Designing a Helical Minibinder for the HigA2-like Protein of Halomonas tianxiuensis

A protein surface crowded with positive charge poses an awkward problem for a binder. Arginines and lysines invite acidic partners, yet the greasy patches between them reward the opposite kind of side chain, one that is bulky and avoids water. A good binder has to serve both demands along the same few helical turns, and here it must also handle a loop that carries acidic residues of its own.

The target is the HigA2-like helix-turn-helix domain-containing protein from Halomonas tianxiuensis, and the sequence shown may be one domain of it. The binder is a helical minibinder of 90 residues. The structures and binding effects described here are all computed, not measured, and would need laboratory experiments to confirm them.

Target sequence: MENHEYGTTHFQRGTSRPPRSCPDLDVRDLEKRTRLMRIVTRLIAVSDLGCREIARRAGLPAQKISDLLAGRLEHLSLDELRLVYHTIDPEGALNY

Starting binder sequence: PSKAELLEALERAGMSFDLREALRLVEEFKKFMEEAGRPSKNADDFRRAAEEVIRNRGGERAVKRAMKKLIRLVAEAEEFLEAEEEAAAQ

This is the structural model for those sequences.
């Protein structure tokens, strides 16, 4: 049993591990998404790009950028967050 | 200070955009990364941008550039710690 919900509602961990072993990947995915959302939000805040321009360049619906800025982590996958990161910081050296 | 303590201090300075405090911390961070075999271009870029702001009283664009580089620096520091934790878990 895993809790995939994060943010404004109940957050749960500590599920029984199924037969060896990908539950840790779901926890790592959540941790990575949380960290990357924080980084991207701050980069957007200091950028000259508006939300619509970011969405256009990333090829994402504008609602995804609104969800990101609202902290609605459950609406963005790790791949979507990486796409936004590389859109706003294409010369960044971070391996996301 | 330990790597964890340095990272917490750098993150705190990054959250408040305290360029002077981050500038004090960046040299120790750079040394740790060099000892780990991962020289940090972000540390050099941030130092240069932050010194430009402080020394030359840079305008809004120079401040935003230094803030962006500080965000990159903190993100690099967090990635480094995560990679070490993953290696230790194996």
């Amino acid at each position: 049993m895993e809790n995939h919900e994060y943010g404004t509602t109940h957050f749960q961990r500590g599920t029984s591990r199924p037969p060896r072993s990908c539950p840790d990947l779901d926890v790592r995915d959540l941790e990575k998404r949380t960290r990357l959302m924080r980084i991207v939000t701050r980069l957007i805040a200091v950028s000259d790009l508006g939300c619509r321009e970011i969405a256009r360049r990333a090829g994402l619906p504008a609602q995804k950028i609104s969800d990101l800025l609202a902290g609605r982590l459950e609406h963005l996958s790790l791949d979507e967050l990486r796409l936004v990161y590389h859109t706003i910081d294409p010369e960044g050296a971070l391996n996301y | 200070p330990s790597k964890a303590e340095l990272l917490e201090a750098l993150e705190r300075a990054g959250m408040s955009f305290d360029l002077r405090e981050a500038l004090r911390l960046v040299e120790e961070f750079k040394k740790f990364m060099e000892e780990a075999g991962r020289p940090s271009k972000n540390a050099d870029d941030f130092r240069r941008a932050a010194e430009e702001v402080i020394r030359n009283r840079g305008g809004e664009r120079a401040v935003k550039r230094a803030m962006k580089k500080l965000i990159r620096l903190v993100a690099e520091a967090e990635e480094f710690l995560e990679a070490e934790e993953e290696a230790a878990a194996q």

On the target, R28, K32, R35, R38, R42 and R82 supply the positive charge. L36, I39, L43, V46 and Y85 offer hydrophobic surface, while D48, D89 and E91 are acidic. The starting binder meets this surface mainly with its helix 4. There I71 lies against R42, L43 and V46, M67 covers V46, and A75 touches I39 and L94. Charged residues flank this strip: binder K68 and R72 form salt bridges with target D89, and binder E82 forms one with target R35. From the other side of the binder, F17 rests on R42, and the backbone of G14 hydrogen-bonds to the same arginine. Each design below is made from the incumbent, the best design so far, and is judged against it.

The first design carries the mutation A75E, in the middle of helix 4. It is a poorer predicted binder than the incumbent, which stays as it was. In the incumbent, A75 makes small hydrophobic contacts with target I39 and L94. With glutamate there, the model no longer settles on a reliable arrangement, so no new contacts can be read. A likely reason is that a charged side chain is a poor match for the hydrophobic I39 and L94.

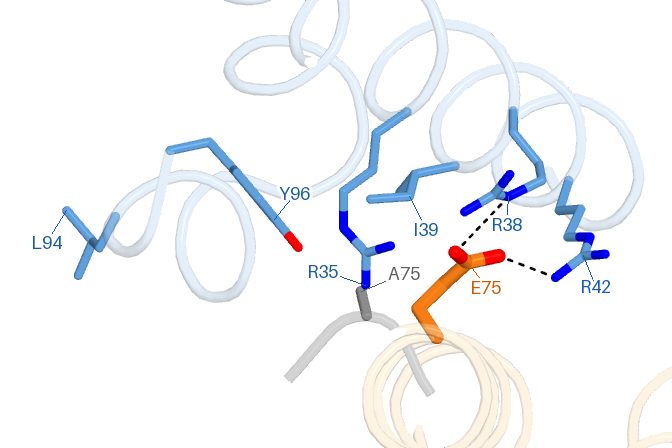
Close-up of A75E, with the old side chain in gray, the new one in orange and target residues R35, R38, I39, R42, L94 and Y96 in blue. Here and below, any dashes link polar atoms that lie close in one sampled model; the description keeps to bonds found in a majority of the models.

The next design changes I71, one helical turn earlier, to alanine: I71A. This too is a poorer predicted binder, and the incumbent is kept. I71 spans three target residues, R42, L43 and V46, and so links an arginine to two hydrophobic neighbors. The model of the alanine version is too uncertain to show what replaces those contacts. Alanine has far less side chain to bury, and that loss of hydrophobic surface probably accounts for the drop.

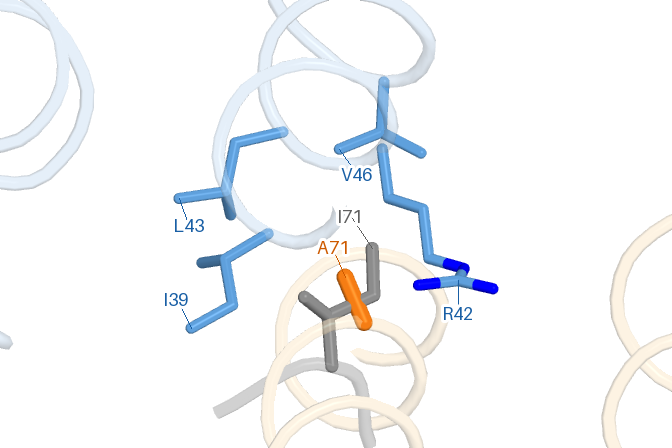
Close-up of I71A beside target residues I39, R42, L43 and V46.

Two mutations come together in the following design, L7M in helix 1 and K68R in helix 4. It is about as good a predicted binder as the incumbent, so nothing is carried forward. Residue 7 has no steady contact with the target before or after. At position 68, lysine's salt bridge with target D89 gives way to an arginine that lies against both L43 and D89. Elsewhere, binder R72 gains contact with target G92, while binder E82 comes near target E31, which has the same charge. Since lysine and arginine are both positive, an even result at position 68 would be unsurprising, though the pair does not show what either mutation does alone.

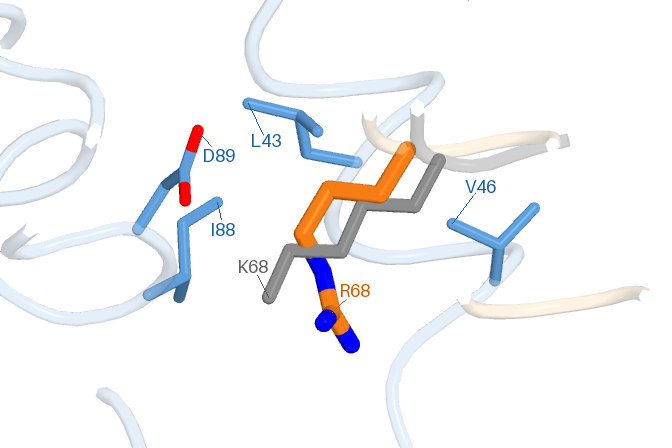
Close-up of K68R beside target residues L43, V46, I88 and D89.

Position 75 is altered again in the next design, this time by A75G. The result is a poorer predicted binder, and the incumbent stands. Glycine removes the one methyl group that A75 offers to target I39 and L94, and the modelled complex becomes too uncertain to interpret. Two things may contribute: the lost hydrophobic contact, and the extra flexibility that glycine generally brings to a helix.

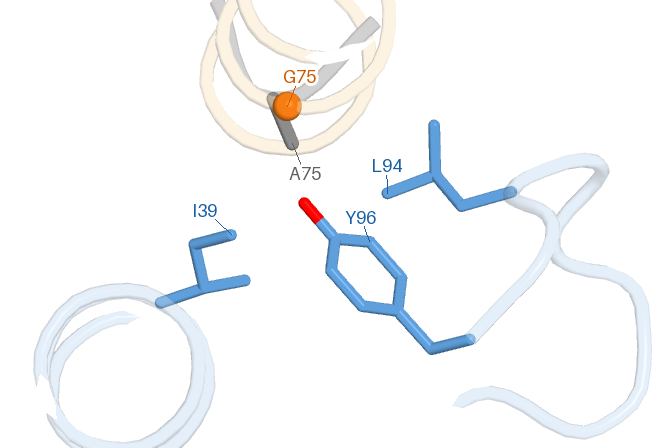
Close-up of A75G, laid onto the earlier design's pose, with target residues I39, L94 and Y96.

Near the end of helix 4, the mutation E86Q swaps a glutamate for its uncharged counterpart. Although the change is small, this design is a poorer predicted binder, and it is set aside. E86 makes only marginal contact with target R28, and the glutamine version yields no dependable picture of the interface. The two side chains are nearly the same size, so the lost negative charge, close to positive R28 and K32, is the likeliest cause.

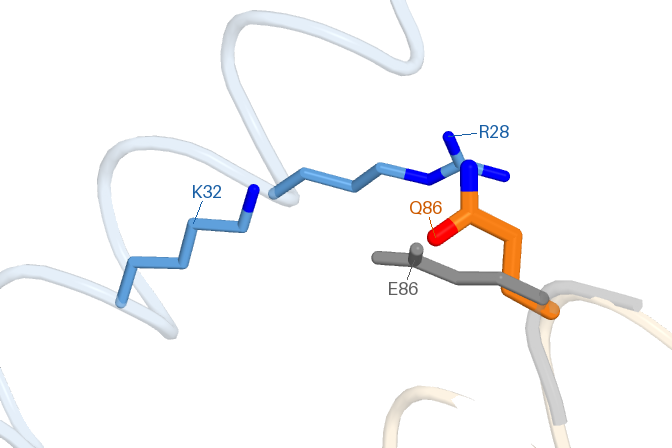
Close-up of E86Q, laid onto the earlier design's pose, with target residues R28 and K32.

Another double change follows: K68N and E82D, both in helix 4. Together they make a poorer predicted binder, and the incumbent is unchanged. In that incumbent, K68 pairs with target D89 and E82 pairs with target R35, so both mutations fall on salt bridges. Asparagine has no charge to offer D89, and aspartate keeps its charge but on a shorter side chain. Either could weaken the interface, but the new model is unreliable and the two effects cannot be separated.

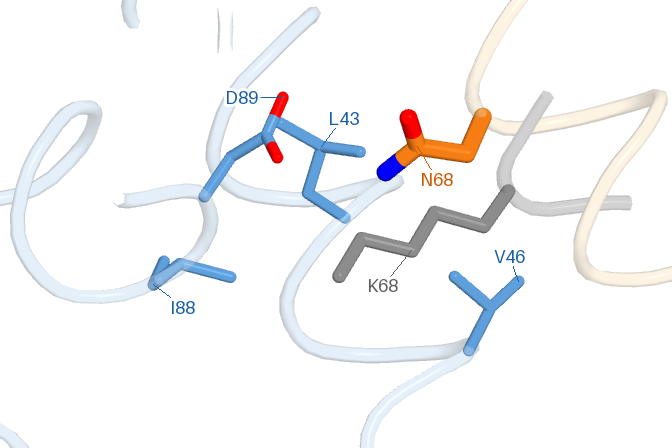
Close-up of K68N beside target residues L43, V46, I88 and D89.

The next design combines N42L in helix 3 with E84A in helix 4, and it is a poorer predicted binder. Neither mutation is kept. N42 grazes target A93 and L94, while E84 has no steady contact with the target at all. The model gives no trustworthy contacts for the new side chains. Nothing in the old contacts clearly explains the result, and it cannot be assigned to one mutation or the other.

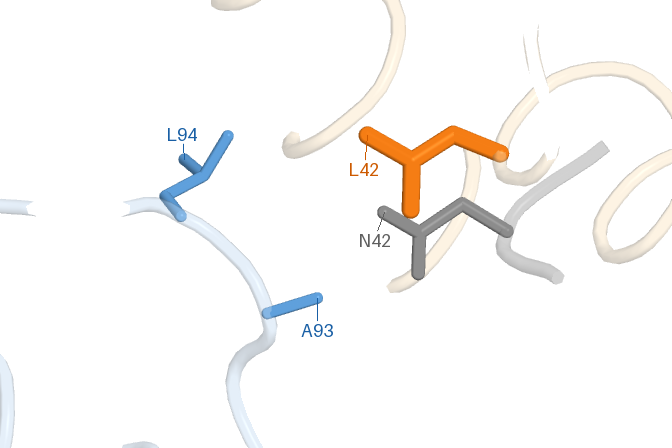
Close-up of N42L beside target residues A93 and L94.

Now A43I, in helix 3, is paired with A75F, in helix 4. This design is a far better predicted binder, and it becomes the new incumbent with both mutations carried forward. Position 43 has no steady target contact before or after. Position 75 changes greatly: where alanine touched I39 and L94, phenylalanine lies against L36, I39, Y85 and H86. The binder also shifts on the target. M15 now meets R42, N42 hydrogen-bonds to N95 and V74 reaches I39, while the hydrogen bond from the G14 backbone to R42 and the salt bridge from E82 to R35 are lost. A large aromatic ring suits this hydrophobic, partly aromatic patch, which may explain much of the gain, but A43I was not tested separately and could contribute.

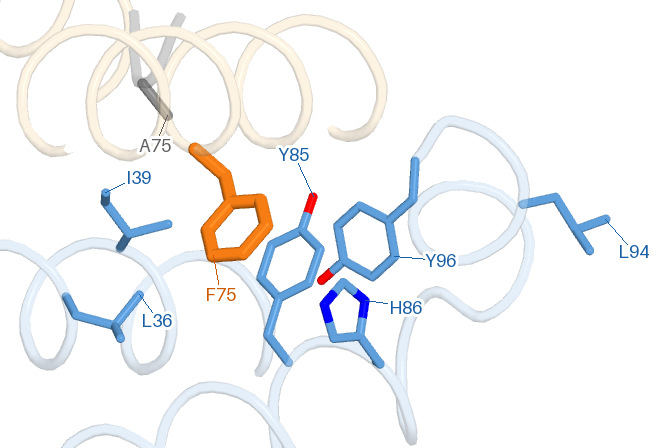
Close-up of A75F beside target residues L36, I39, Y85, H86, L94 and Y96.

The shifted binder is then given E79R and E85K, two charge reversals in helix 4. This is a far poorer predicted binder, and the incumbent remains. There, E79 forms a salt bridge with target R82, and E85 sits at the edge of contact with target R28. Both replacements set positive charge near positive charge, so repulsion is a reasonable explanation, although the new model is too unsure to display it. The pair leaves open which reversal costs more.

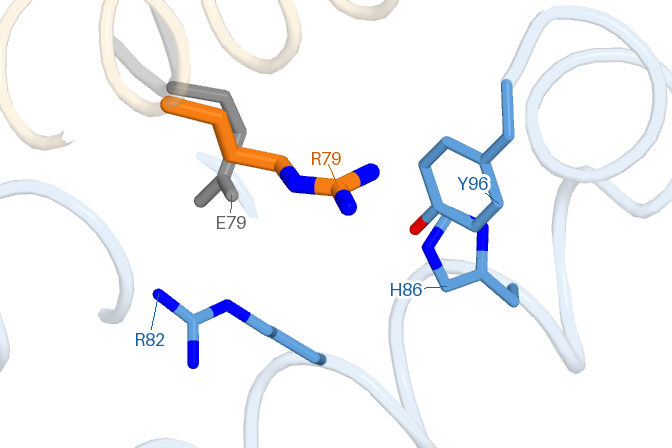
Close-up of E79R, laid onto the earlier design's pose, with target residues R82, H86 and Y96.

M67L, earlier in the same helix, is a gentler change. The design is roughly equal to the incumbent as a predicted binder, and methionine stays. Both side chains cover target V46, and both are hydrophobic and similar in size, which fits the even result. The salt bridge between binder R72 and target E91 disappears from the model, without a clear effect on the ranking.

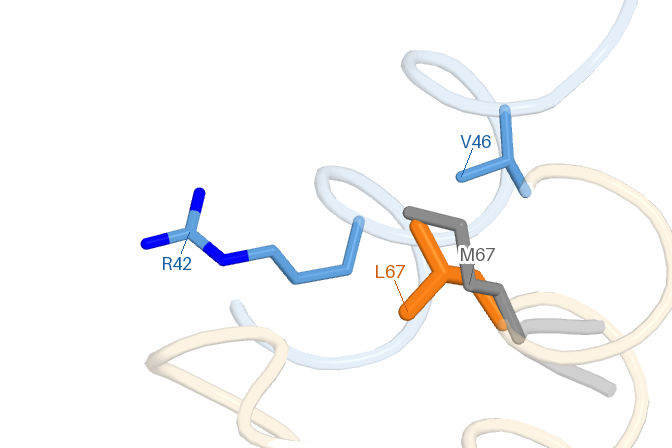
Close-up of M67L beside target residues R42 and V46.

Next, the phenylalanine at position 75 is replaced by histidine, F75H. The outcome is a far poorer predicted binder, and F75 is retained. The incumbent's ring touches L36, I39, Y85 and H86, whereas the histidine version gives no dependable placement. Histidine is also aromatic, but it is smaller and more polar, and so probably a weaker partner for the hydrophobic part of this patch.

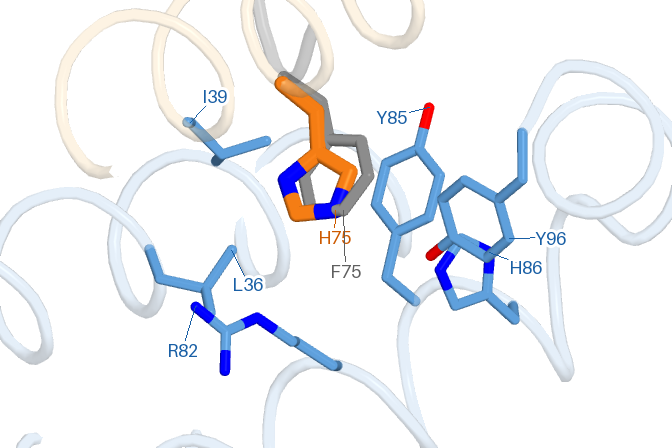
Close-up of F75H, laid onto the earlier design's pose, with target residues L36, I39, R82, Y85, H86 and Y96.

Attention moves to helix 1, where G14L adds a side chain to a position that had none. It is a better predicted binder and becomes the incumbent. G14 had only slight contact with target R42, and L14 now lies firmly against it. The added hydrophobic surface can cover the carbon-rich part of the arginine side chain, a plausible source of the gain. It comes even though N42 loses its hydrogen bond to N95 and R72 its salt bridge with E91.

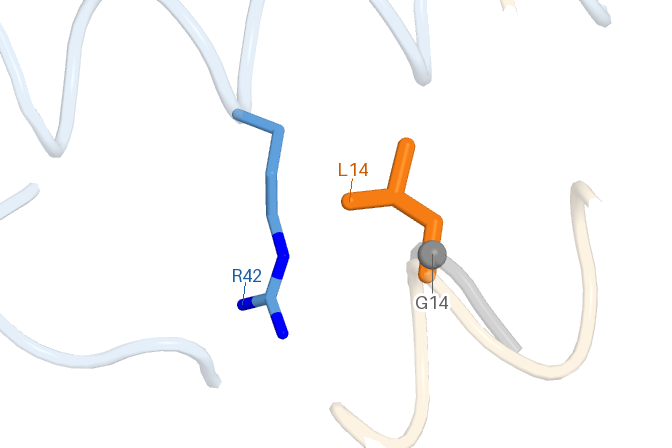
Close-up of G14L, with the old binder laid onto the new pose, beside target residue R42.

The following design carries E82K and E85K, again reversing charge in helix 4. It is a far poorer predicted binder, and both glutamates are kept. Before the change, E82 forms salt bridges with target K32 and R82, and E85 forms one with target R28. Afterwards, K82 only skims K32 and K85 has no steady contact. M15 gains I39, F17 gains R42 and K68 gains L43, but M67 loses V46, I71 loses R42 and V74 loses I39. The likely cause is the exchange of attraction for repulsion along a positive surface, though the two mutations share the result.

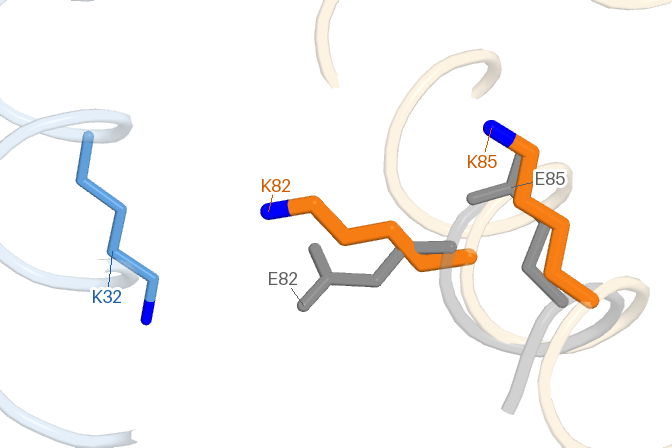
Close-up of E82K and E85K, with the old binder laid onto the new pose, beside target residue K32.

L7M now returns, alone and in the improved background. This time it is a better predicted binder, and it is carried forward. Both leucine and methionine rest on target R35, so the listed contacts do not explain the gain. Methionine's longer, more flexible side chain may suit the arginine slightly better, but that is only a guess.

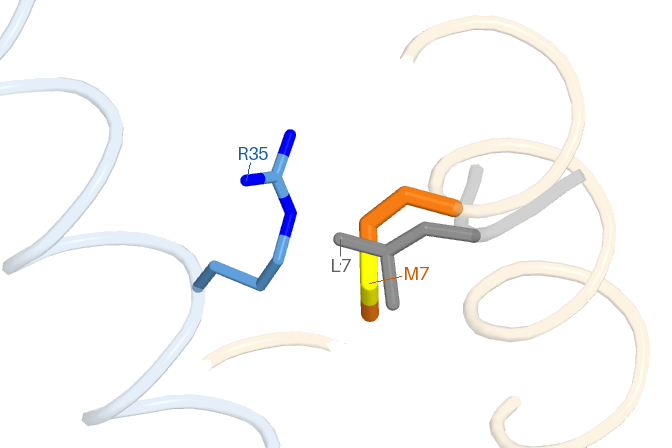
Close-up of L7M beside target residue R35.

One turn along helix 1, E11D shortens an acidic side chain. The design is about level with the incumbent as a predicted binder, and E11 stays. The glutamate lies against R35 and forms salt bridges with both R35 and R38, while the aspartate keeps only the one with R38. The preserved negative charge may be enough to hold the prediction steady despite the lost contact.

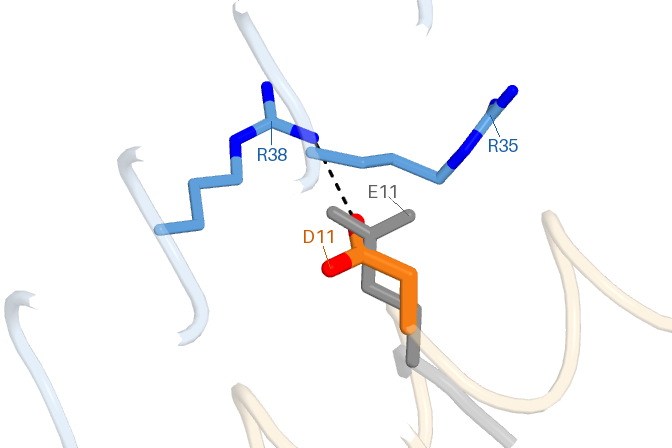
Close-up of E11D beside target residues R35 and R38.

F75H is also tried again, now in the background that contains L14 and M7. It is once more a far poorer predicted binder, and F75 remains. Here the model does place the histidine: it keeps I39 and Y85 but loses L36. Binder E86 gains a salt bridge with target K32, yet M7 loses R35, and both K68 and I71 lose V46. The smaller, more polar ring again seems a poor substitute for phenylalanine.

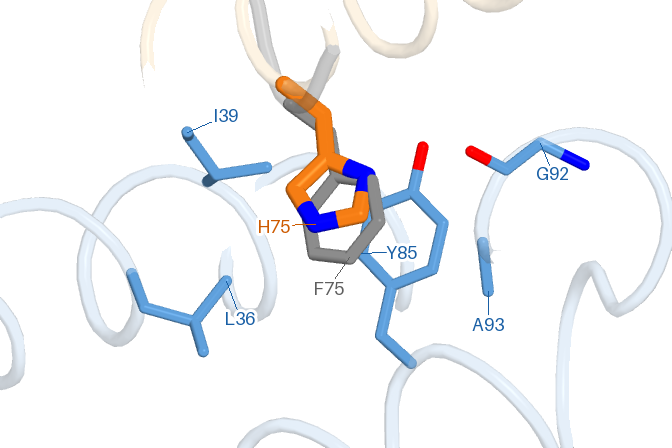
Close-up of F75H beside target residues L36, I39, Y85, G92 and A93.

The best design overall is therefore the starting binder with L7M, G14L, A43I and A75F, and it is a far better predicted binder than the start.

Final binder sequence: PSKAELMEALERALMSFDLREALRLVEEFKKFMEEAGRPSKNIDDFRRAAEEVIRNRGGERAVKRAMKKLIRLVFEAEEFLEAEEEAAAQ

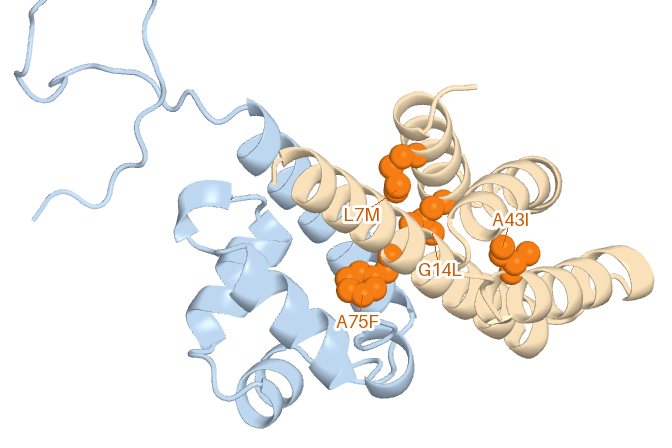
The whole final complex, with the target in pale blue, the binder in pale orange and the side chains that differ from the start as orange spheres.

What this target wants, as far as the predictions show, is a hydrophobic strip edged with negative charge. At position 75, facing L36, I39 and Y85, they favor phenylalanine; glutamate, glycine and histidine all rank lower than the residue they replace, and the large gain with phenylalanine arrived alongside A43I. Position 71 favors a bulky hydrophobic residue over alanine against R42, L43 and V46, and position 67 accepts methionine or leucine over V46. In helix 1, leucine at 14 is favored against R42 and methionine at 7 against R35, the latter for reasons the contacts leave unclear.

Around that strip, the predictions favor keeping acidic side chains at 79, 82 and 85, which face R28, K32 and R82, and at 86 nearby. Lysine or arginine is best avoided at the first three, though those reversals were tested only in pairs. Position 11 needs a negative charge near R35 and R38 in its modelled contacts, and either acid serves about equally. Near acidic D89 the preference turns around: a positive residue at 68 looks sensible, with lysine and arginine both plausible, but the evidence there comes only from combined mutations.